The surface this binder covers has three parts: the exposed edge of a β-strand, the greasy face of a helix beside it, and a loop region near the histidines that give the target's family its name. The target is a histidine triad (HIT) family protein from Kutzneria kofuensis, and the binder is a minibinder of 66 residues. Every verdict on binding below is a prediction drawn from a modelled interface, and the structures are computed too; nothing here has been measured.

Target sequence: MPIAPGHTLVIPTAHITDIFDAEPSVLAASMVLVRRVADGMRSALGAQGVNILNASGPGSEQSVPHLHFHVIPRWGNDNFTTWPAGRSQHQIDDDPVRLSAMGTAPPVDGGSAHRRAQE
Starting binder sequence: MFDEDDILKIAREDDDEDDRYARFQVEDDFIVIIQVGDPDRFRAFVDFLAILLGARPPRFRRRRRR

Modelled complex:
């Protein structure tokens, strides 16, 4: 069963594991295609909005090591929840990037698209 | 060419063997899969999206109706 009516997957045919292994041109072309899919959801399914999800790398719940994007149509009162109720409990240790950027380091907020299975 | 087993696994991420999907190839560079469940309810969407993407005709996977 799809997680929403018309849930769509956009998959590069090249064997690329995740966004970290992808050439920028593949990522750009992926997003152009994702946008066209989302436009189709609005026009043909009456979707009011669209979520775009990707899981890349360890800890992201990526289940298949081949880059793909979920395009999920949304409607008001569709009873689907994108954002978790909980917050990350991860503590940032002495991150070398943060240390090398002392004085200019941006805050890291890992919550916006984070999908973590609860066990 | 590309790893068909990975594509099939991605299409089955919701763990239901009875689900059906429509599959498009776009300019040899992308596969687009629509998780349809019931293809009769989504035929118009599938057809519209194929036209919008300039894609080859869709192929429904698993339960063939003919």
């Amino acid at each position: 069963m799809p997680i929403a009516p018309g849930h769509t997957l956009v998959i590069p045919t090249a064997h690329i594991t995740d966004i970290f292994d992808a050439e920028p041109s593949v990522l750009a072309a992926s997003m152009v295609l994702v946008r066209r899919v989302a436009d189709g959801m609005r026009s043909a399914l009456g979707a009011q909005g669209v979520n775009i999800l990707n899981a890349s790398g360890p800890g992201s719940e990526q289940s298949v090591p081949h880059l793909h994007f979920h395009v999920i149509p949304r409607w008001g009162n569709d009873n689907f929840t994108t954002w978790p109720a909980g917050r990350s409990q991860h503590q940032i240790d002495d991150d070398p990037v943060r240390l090398s950027a002392m004085g200019t380091a941006p805050p890291v907020d890992g919550g916006s698209a984070h999908r973590r299975a609860q066990e | 060419m590309f790893d068909e087993d990975d594509i099939l696994k991605i299409a089955r991420e919701d763990d239901d063997e009875d689900d059906r999907y429509a599959r498009f190839q776009v300019e040899d560079d992308f596969i687009v899969i629509i998780q349809v469940g019931d293809p009769d309810r989504f035929r118009a969407f599938v057809d519209f999206l194929a036209i919008l993407l300039g894609a080859r005709p869709p192929r429904f996977r698993r339960r063939r109706r003919r």

In the starting model, the binder's second strand (D29 to Q35) pairs backbone to backbone with target residues H7, L9, I11 and T13. Its second helix lays F42, F45, F48, L49 and L53 against the target's helix, around L33, V37, G40, A44 and L45. Its N-terminal part, from F2 to E13, reaches T13, V64, H66 and H68. This is the first working design, and each variant is compared with the working design of its moment.

What happens when four binder positions change together: D19I in a loop, V26M in the first strand, and I33S and Q35V in the second?

Result: Predicted binding is weaker, so the working design stays. D19 had used its side chain to hydrogen-bond the backbone of the target's M1, and I19 has no steady contact. M26 loses V26's packing on L33. S33 and V35 keep their backbone pairing with L9 and H7, but their side chains no longer pack there. Serine is small and polar, which probably suits greasy L9 and I11 poorly, though the four effects can't be separated.

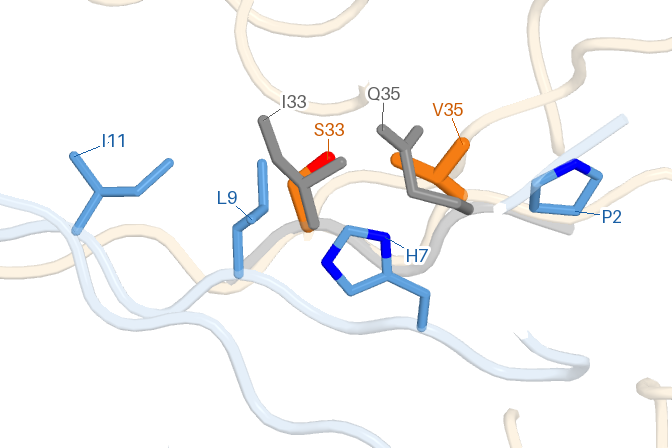
Close-up of I33S and Q35V near target residues P2, H7, L9 and I11, with the old side chains gray, the new ones orange and the target blue. The close-ups each come from a single predicted structure, whose polar contacts are dashed; the text follows the consensus of the predictions, so the two can differ.

Does an aromatic ring help in the loop after the binder's first helix, through D16Y?

Result: The modelled interface is about as good as before, and D16 is kept. The aspartate only grazed M1, and the tyrosine finds no lasting partner. The binder's placement moves, with F2 leaving T13 for H7 and L9, yet the prediction hardly changes. A side chain with so little to touch probably has little say.

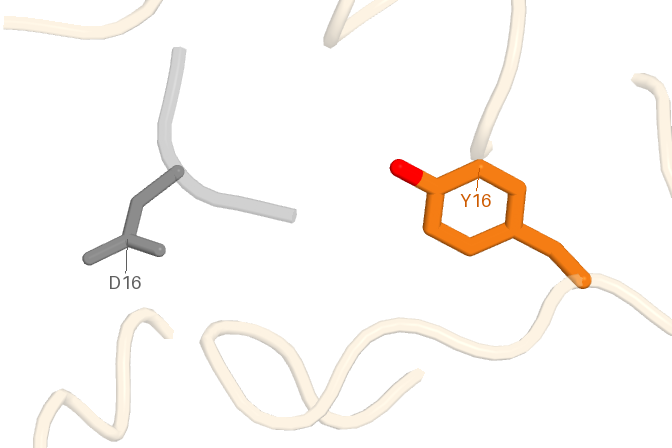
Close-up of D16Y, with no target residue near enough to be drawn.

What if a charged loop residue becomes greasy, as in E13V?

Result: No clear change in predicted binding; the working design carries on with E13. That glutamate hydrogen-bonds S63, H68 and H70 on the target, and V13 gives up all three, keeping only a slight touch on M1. Losing such bonds might be expected to hurt, and the contacts don't explain why it doesn't. F2 does gain packing on I11, and Q35 a hydrogen bond to H7.

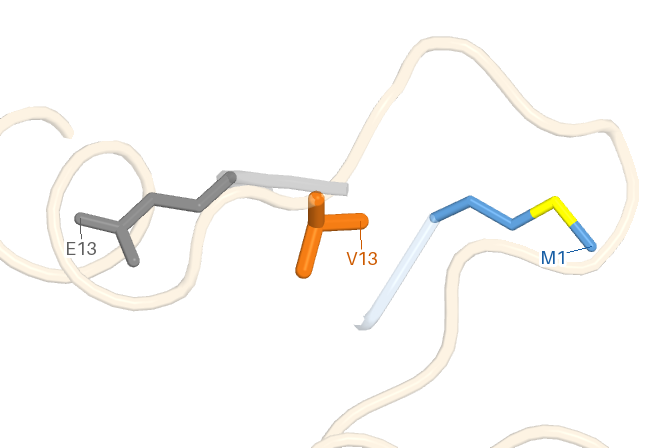
Close-up of E13V beside target residue M1.

One position along, could a long, flexible side chain do more than a charge, with D14M?

Result: Predicted binding holds level, and the substitution is not carried forward. D14 had made only a passing contact with M1. M14 packs on H7 and L9, and its backbone pairs with the target's I3. These added contacts bring no predicted gain, a reminder that counting contacts is not the same as judging an interface.

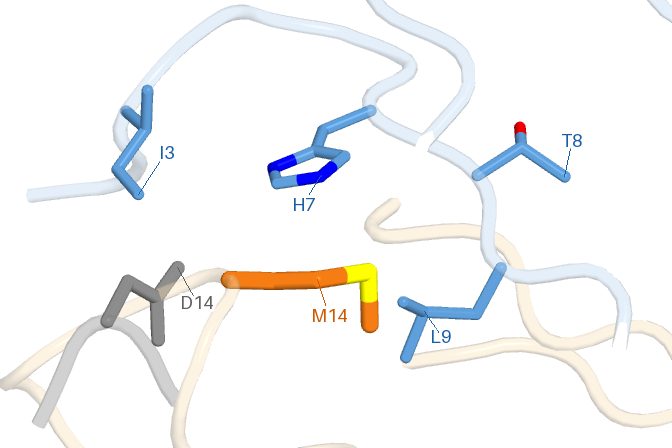
Close-up of D14M near target residues I3, H7, T8 and L9.

How does the interface respond to I31K and Q35R in the second strand, together with F42A and F45L in the second helix?

Result: The modelled interface deteriorates, and the working design is unchanged. K31 and R35 keep their backbone pairing. The helix loses more: F42 had packed on P5, G6 and L45, while A42 touches nothing steadily, and L45 of the binder keeps only the target's L45 where F45 also covered G40, M41 and A44. Smaller side chains probably leave this greasy patch less well covered, but the strand changes may contribute.

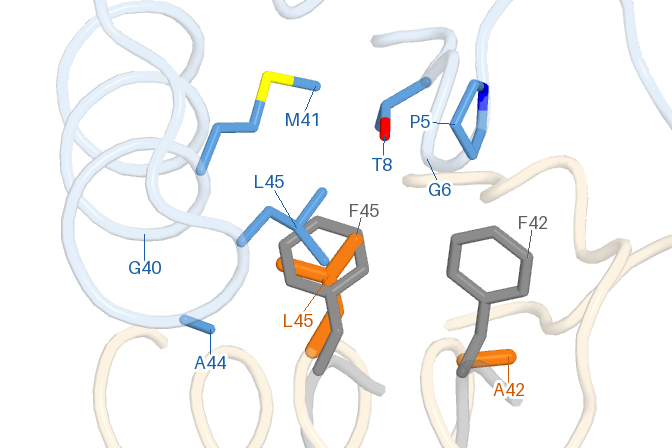
Close-up of F42A and F45L with target residues P5, G6, T8, G40, M41, A44 and L45.

Does the branching of a greasy strand residue matter, in I31L?

Result: Predicted binding is about the same, so I31 remains. The backbone pairing with I11 survives, while the side chain's packing moves from T13 to I11. E13 loses its bonds to H68 and H70, again without a visible penalty. Leucine and isoleucine are alike in size and greasiness, which probably accounts for the tie.

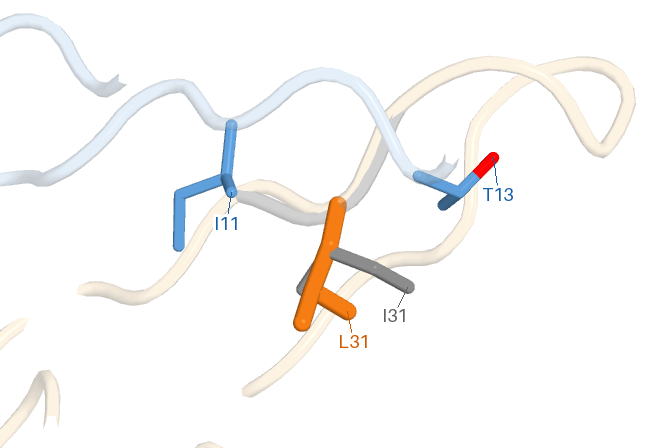
Close-up of I31L with target residues I11 and T13.

And the same swap further along the strand, I34L?

Result: Nothing much changes in the prediction, and I34 stays. Both side chains pack on G6. The binder's placement moves, and I7 trades I11 for L9. With the size and chemistry so similar, a near-tie is unsurprising.

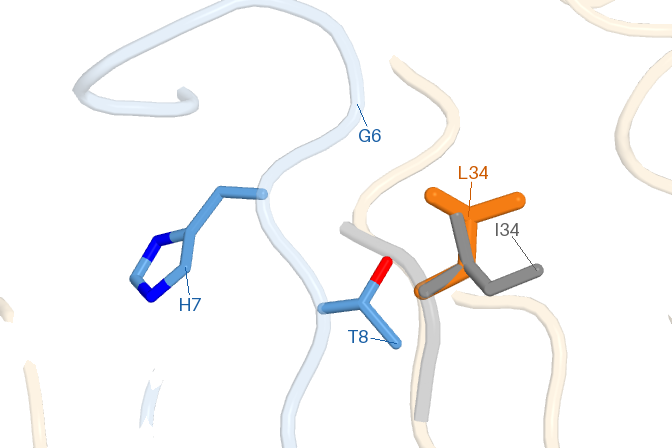
Close-up of I34L with target residues G6, H7 and T8.

What if a large greasy residue near the histidines is replaced by a small polar one, I10S?

Result: The modelled interface comes out level, and I10 is retained for now. I10 had packed on L9, I11, V64, H66 and H68; S10 merely skims S63 and H68. I7 picks up packing on V64 and H68, which may make up part of the loss.

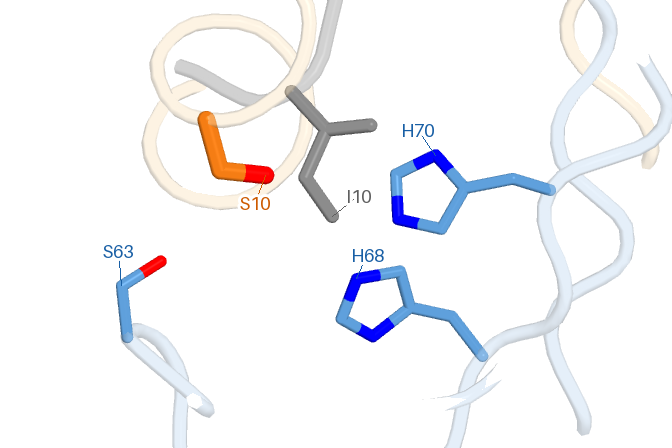
Close-up of I10S near target residues S63, H68 and H70.

Can the first helix afford to lose a little bulk at I7V?

Result: Predicted binding is roughly unchanged, with I7 left in place. The isoleucine packs on I11, and the shorter valine just reaches it. One lost carbon is a small change, and the prediction treats it as such.

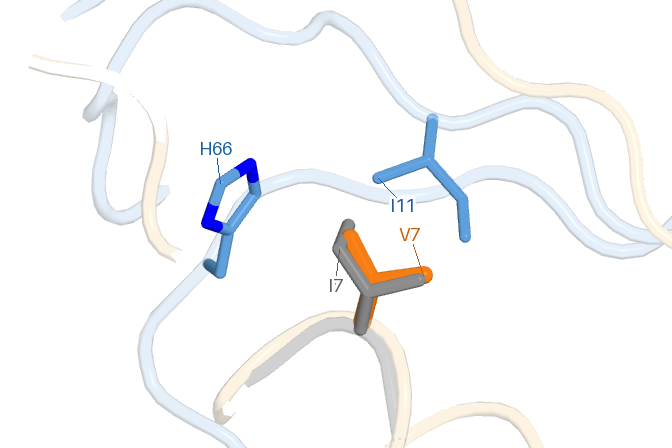
Close-up of I7V with target residues I11 and H66.

Would a more flexible side chain serve better in the second helix, L49M?

Result: The two come out even, and L49 stays. M49 keeps the packing on V37 and adds G40, while E13 and K9 lose contacts elsewhere. Both residues are greasy and similar in size, so either probably suits this spot.

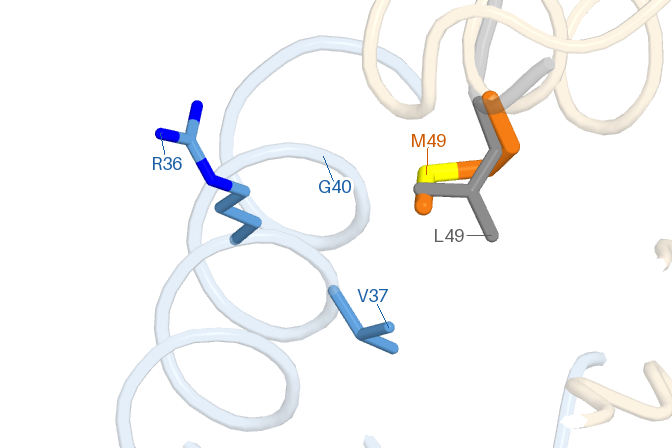
Close-up of L49M with target residues R36, V37 and G40.

Back in the strand, what does the smaller I31V do?

Result: The prediction shows no real difference, and the working design keeps I31. V31 still pairs with I11 through its backbone but drops the side-chain packing on T13. That packing probably matters little, since I31L gave it up as well at no evident cost.

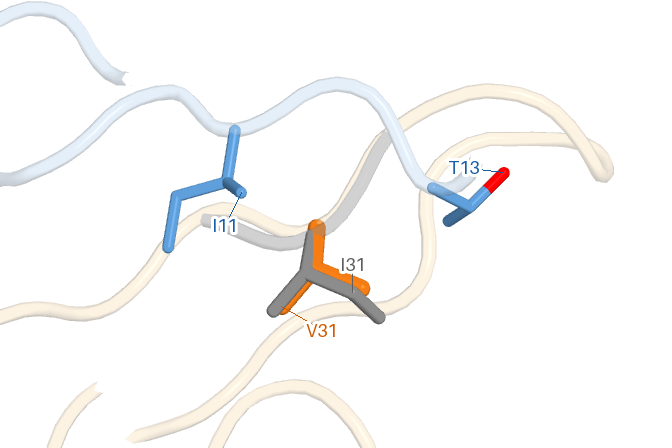
Close-up of I31V with target residues I11 and T13.

What does adding a hydroxyl to an aromatic residue do in the second helix, F45Y?

Result: The modelled interface improves, and F45Y joins the working design. Y45 still packs on M41, A44 and L45, though not on G40. Two neighbouring contacts also vanish: V32 on L33 and F48 on S43. The listed contacts therefore don't explain the gain. What can be said is that the ring is kept, with a polar group added.

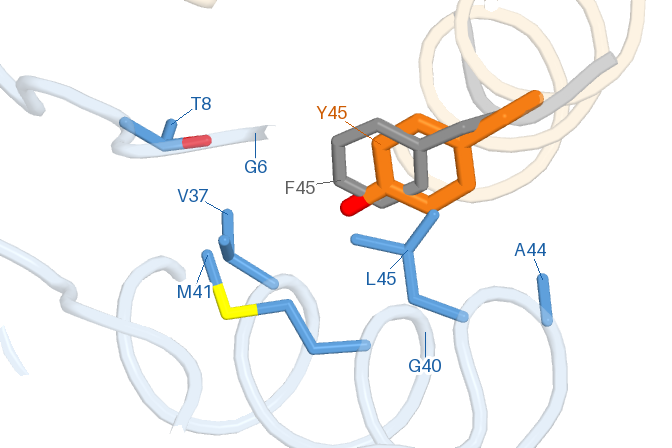
Close-up of F45Y with target residues G6, T8, V37, G40, M41, A44 and L45.

With Y45 in place, what follows from I10G and D14Q in the N-terminal region, I33V in the strand and G37S in the loop after it?

Result: Predicted binding is stronger, and all four substitutions are carried forward. G10 and Q14 give up their contacts, including I10's broad packing and D14's on H7. V33 keeps its backbone pairing and its packing on L9 but leaves I11, while S37 now packs on P2. L52 also gains a backbone hydrogen bond to R36. No single change can claim the credit; I10S alone made no difference, so losing I10's side chain is at least tolerable.

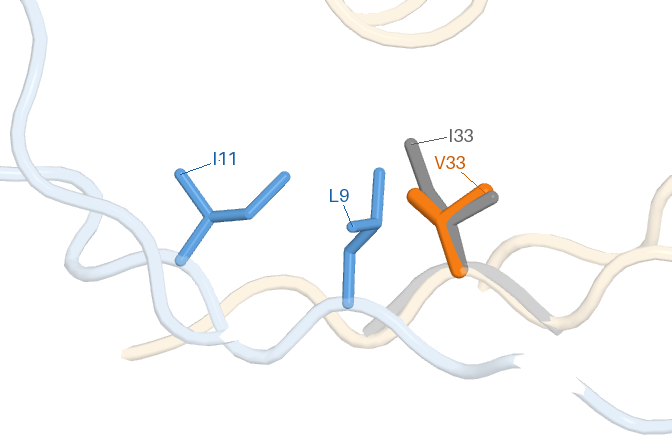
Close-up of I33V with target residues L9 and I11.

Now four more: R12K in a loop, D29F and Q35M in the strand, and L53F in the second helix?

Result: Predicted binding is far weaker, and none is kept. D29 had paired with T13 through its backbone. F29 instead packs on I11, P12, A29, S30 and L33, and D28 takes over a pairing with T13. M35 loses every steady contact, including the pairing with H7. F53 keeps L33 and R36 and adds V37, while position 12 touches nothing before or after. A bulky ring at position 29 probably disturbs the strand's fit, but the changes came together.

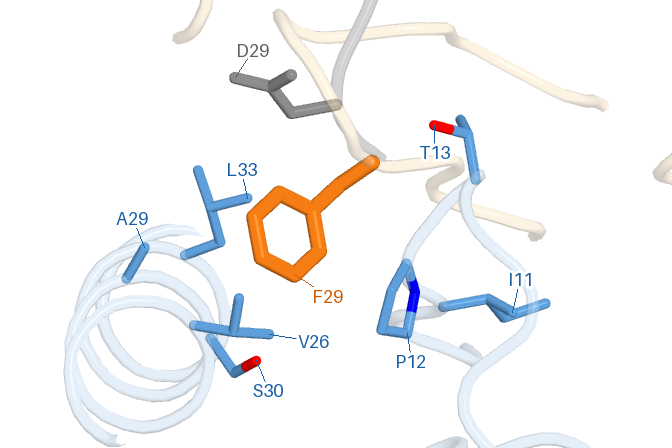
Close-up of D29F with target residues I11, P12, T13, V26, A29, S30 and L33.

Do bigger or more polar rings help, in F2Y, F30W and F42Y, with A11M alongside?

Result: The modelled interface deteriorates, and the working design stands. W30 packs on everything F30 did and adds V10, I11 and V26; M11 gains L9. Against that, Y2 swaps I11 and H66 for P65, Y42 loses G6, and the binder's V26 lets go of L33. The contacts don't settle which change is to blame.

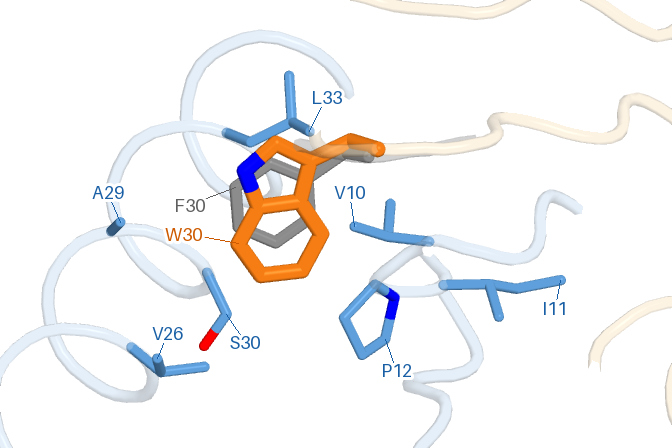
Close-up of F30W with target residues V10, I11, P12, V26, A29, S30 and L33.

Finally, what about F2I near the N-terminus, I31V and Q35P in the strand, and S37R in the loop?

Result: Predicted binding is about the same, so the working design is untouched. I2 packs on I11 and T13 instead of I11 and H66. P35 keeps P2 but loses the pairing with H7, and R37 moves from P2 to M1. Gains elsewhere, such as F30 on V10, may offset those losses.

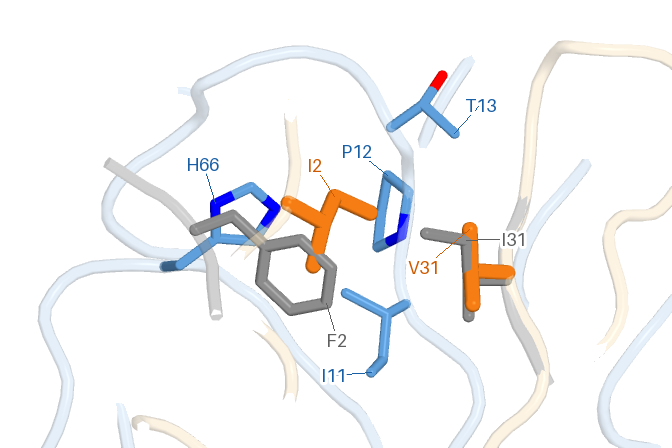
Close-up of F2I and I31V with target residues I11, P12, T13 and H66.

The best design overall is therefore the start plus F45Y, I10G, D14Q, I33V and G37S, with predicted binding far stronger than the start's.

Final binder sequence: MFDEDDILKGAREQDDEDDRYARFQVEDDFIVVIQVSDPDRFRAYVDFLAILLGARPPRFRRRRRR

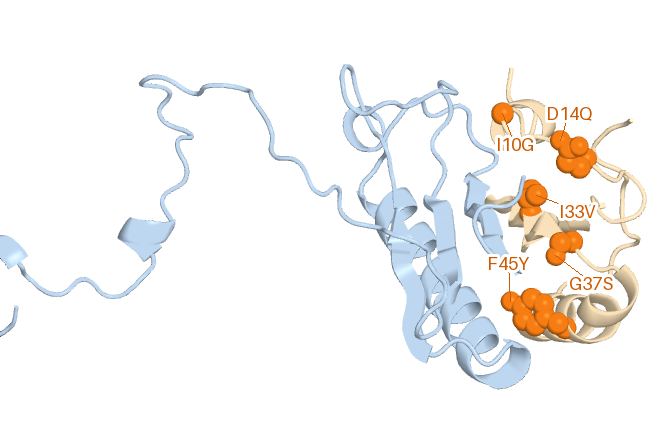
The whole final complex, target pale blue and binder pale orange, with the side chains that differ from the start as orange spheres.

What does this target want from a binder? The predictions favor a strand that pairs with its edge from H7 to T13. There, position 31 accepts isoleucine, leucine or valine, and position 33 does well with a greasy valine. D29 is best left alone, since the variant that put phenylalanine there fared far worse, though in company. Q35 is less certain: valine, arginine and methionine all appeared in weaker combinations, but proline in one that held level.

Against the target's helix, the predictions favor greasy or aromatic side chains at F42, Y45, F48, L49 and L53. Tyrosine at 45 is the one substitution shown to help by itself, and position 49 takes leucine or methionine. Near the histidines there is more freedom: I7V, I10S and E13V each changed little. What to avoid, with the doubt that grouped changes leave, is shrinking the helix's aromatics, placing a small polar residue at 33, or enlarging F30 simply to gain contacts.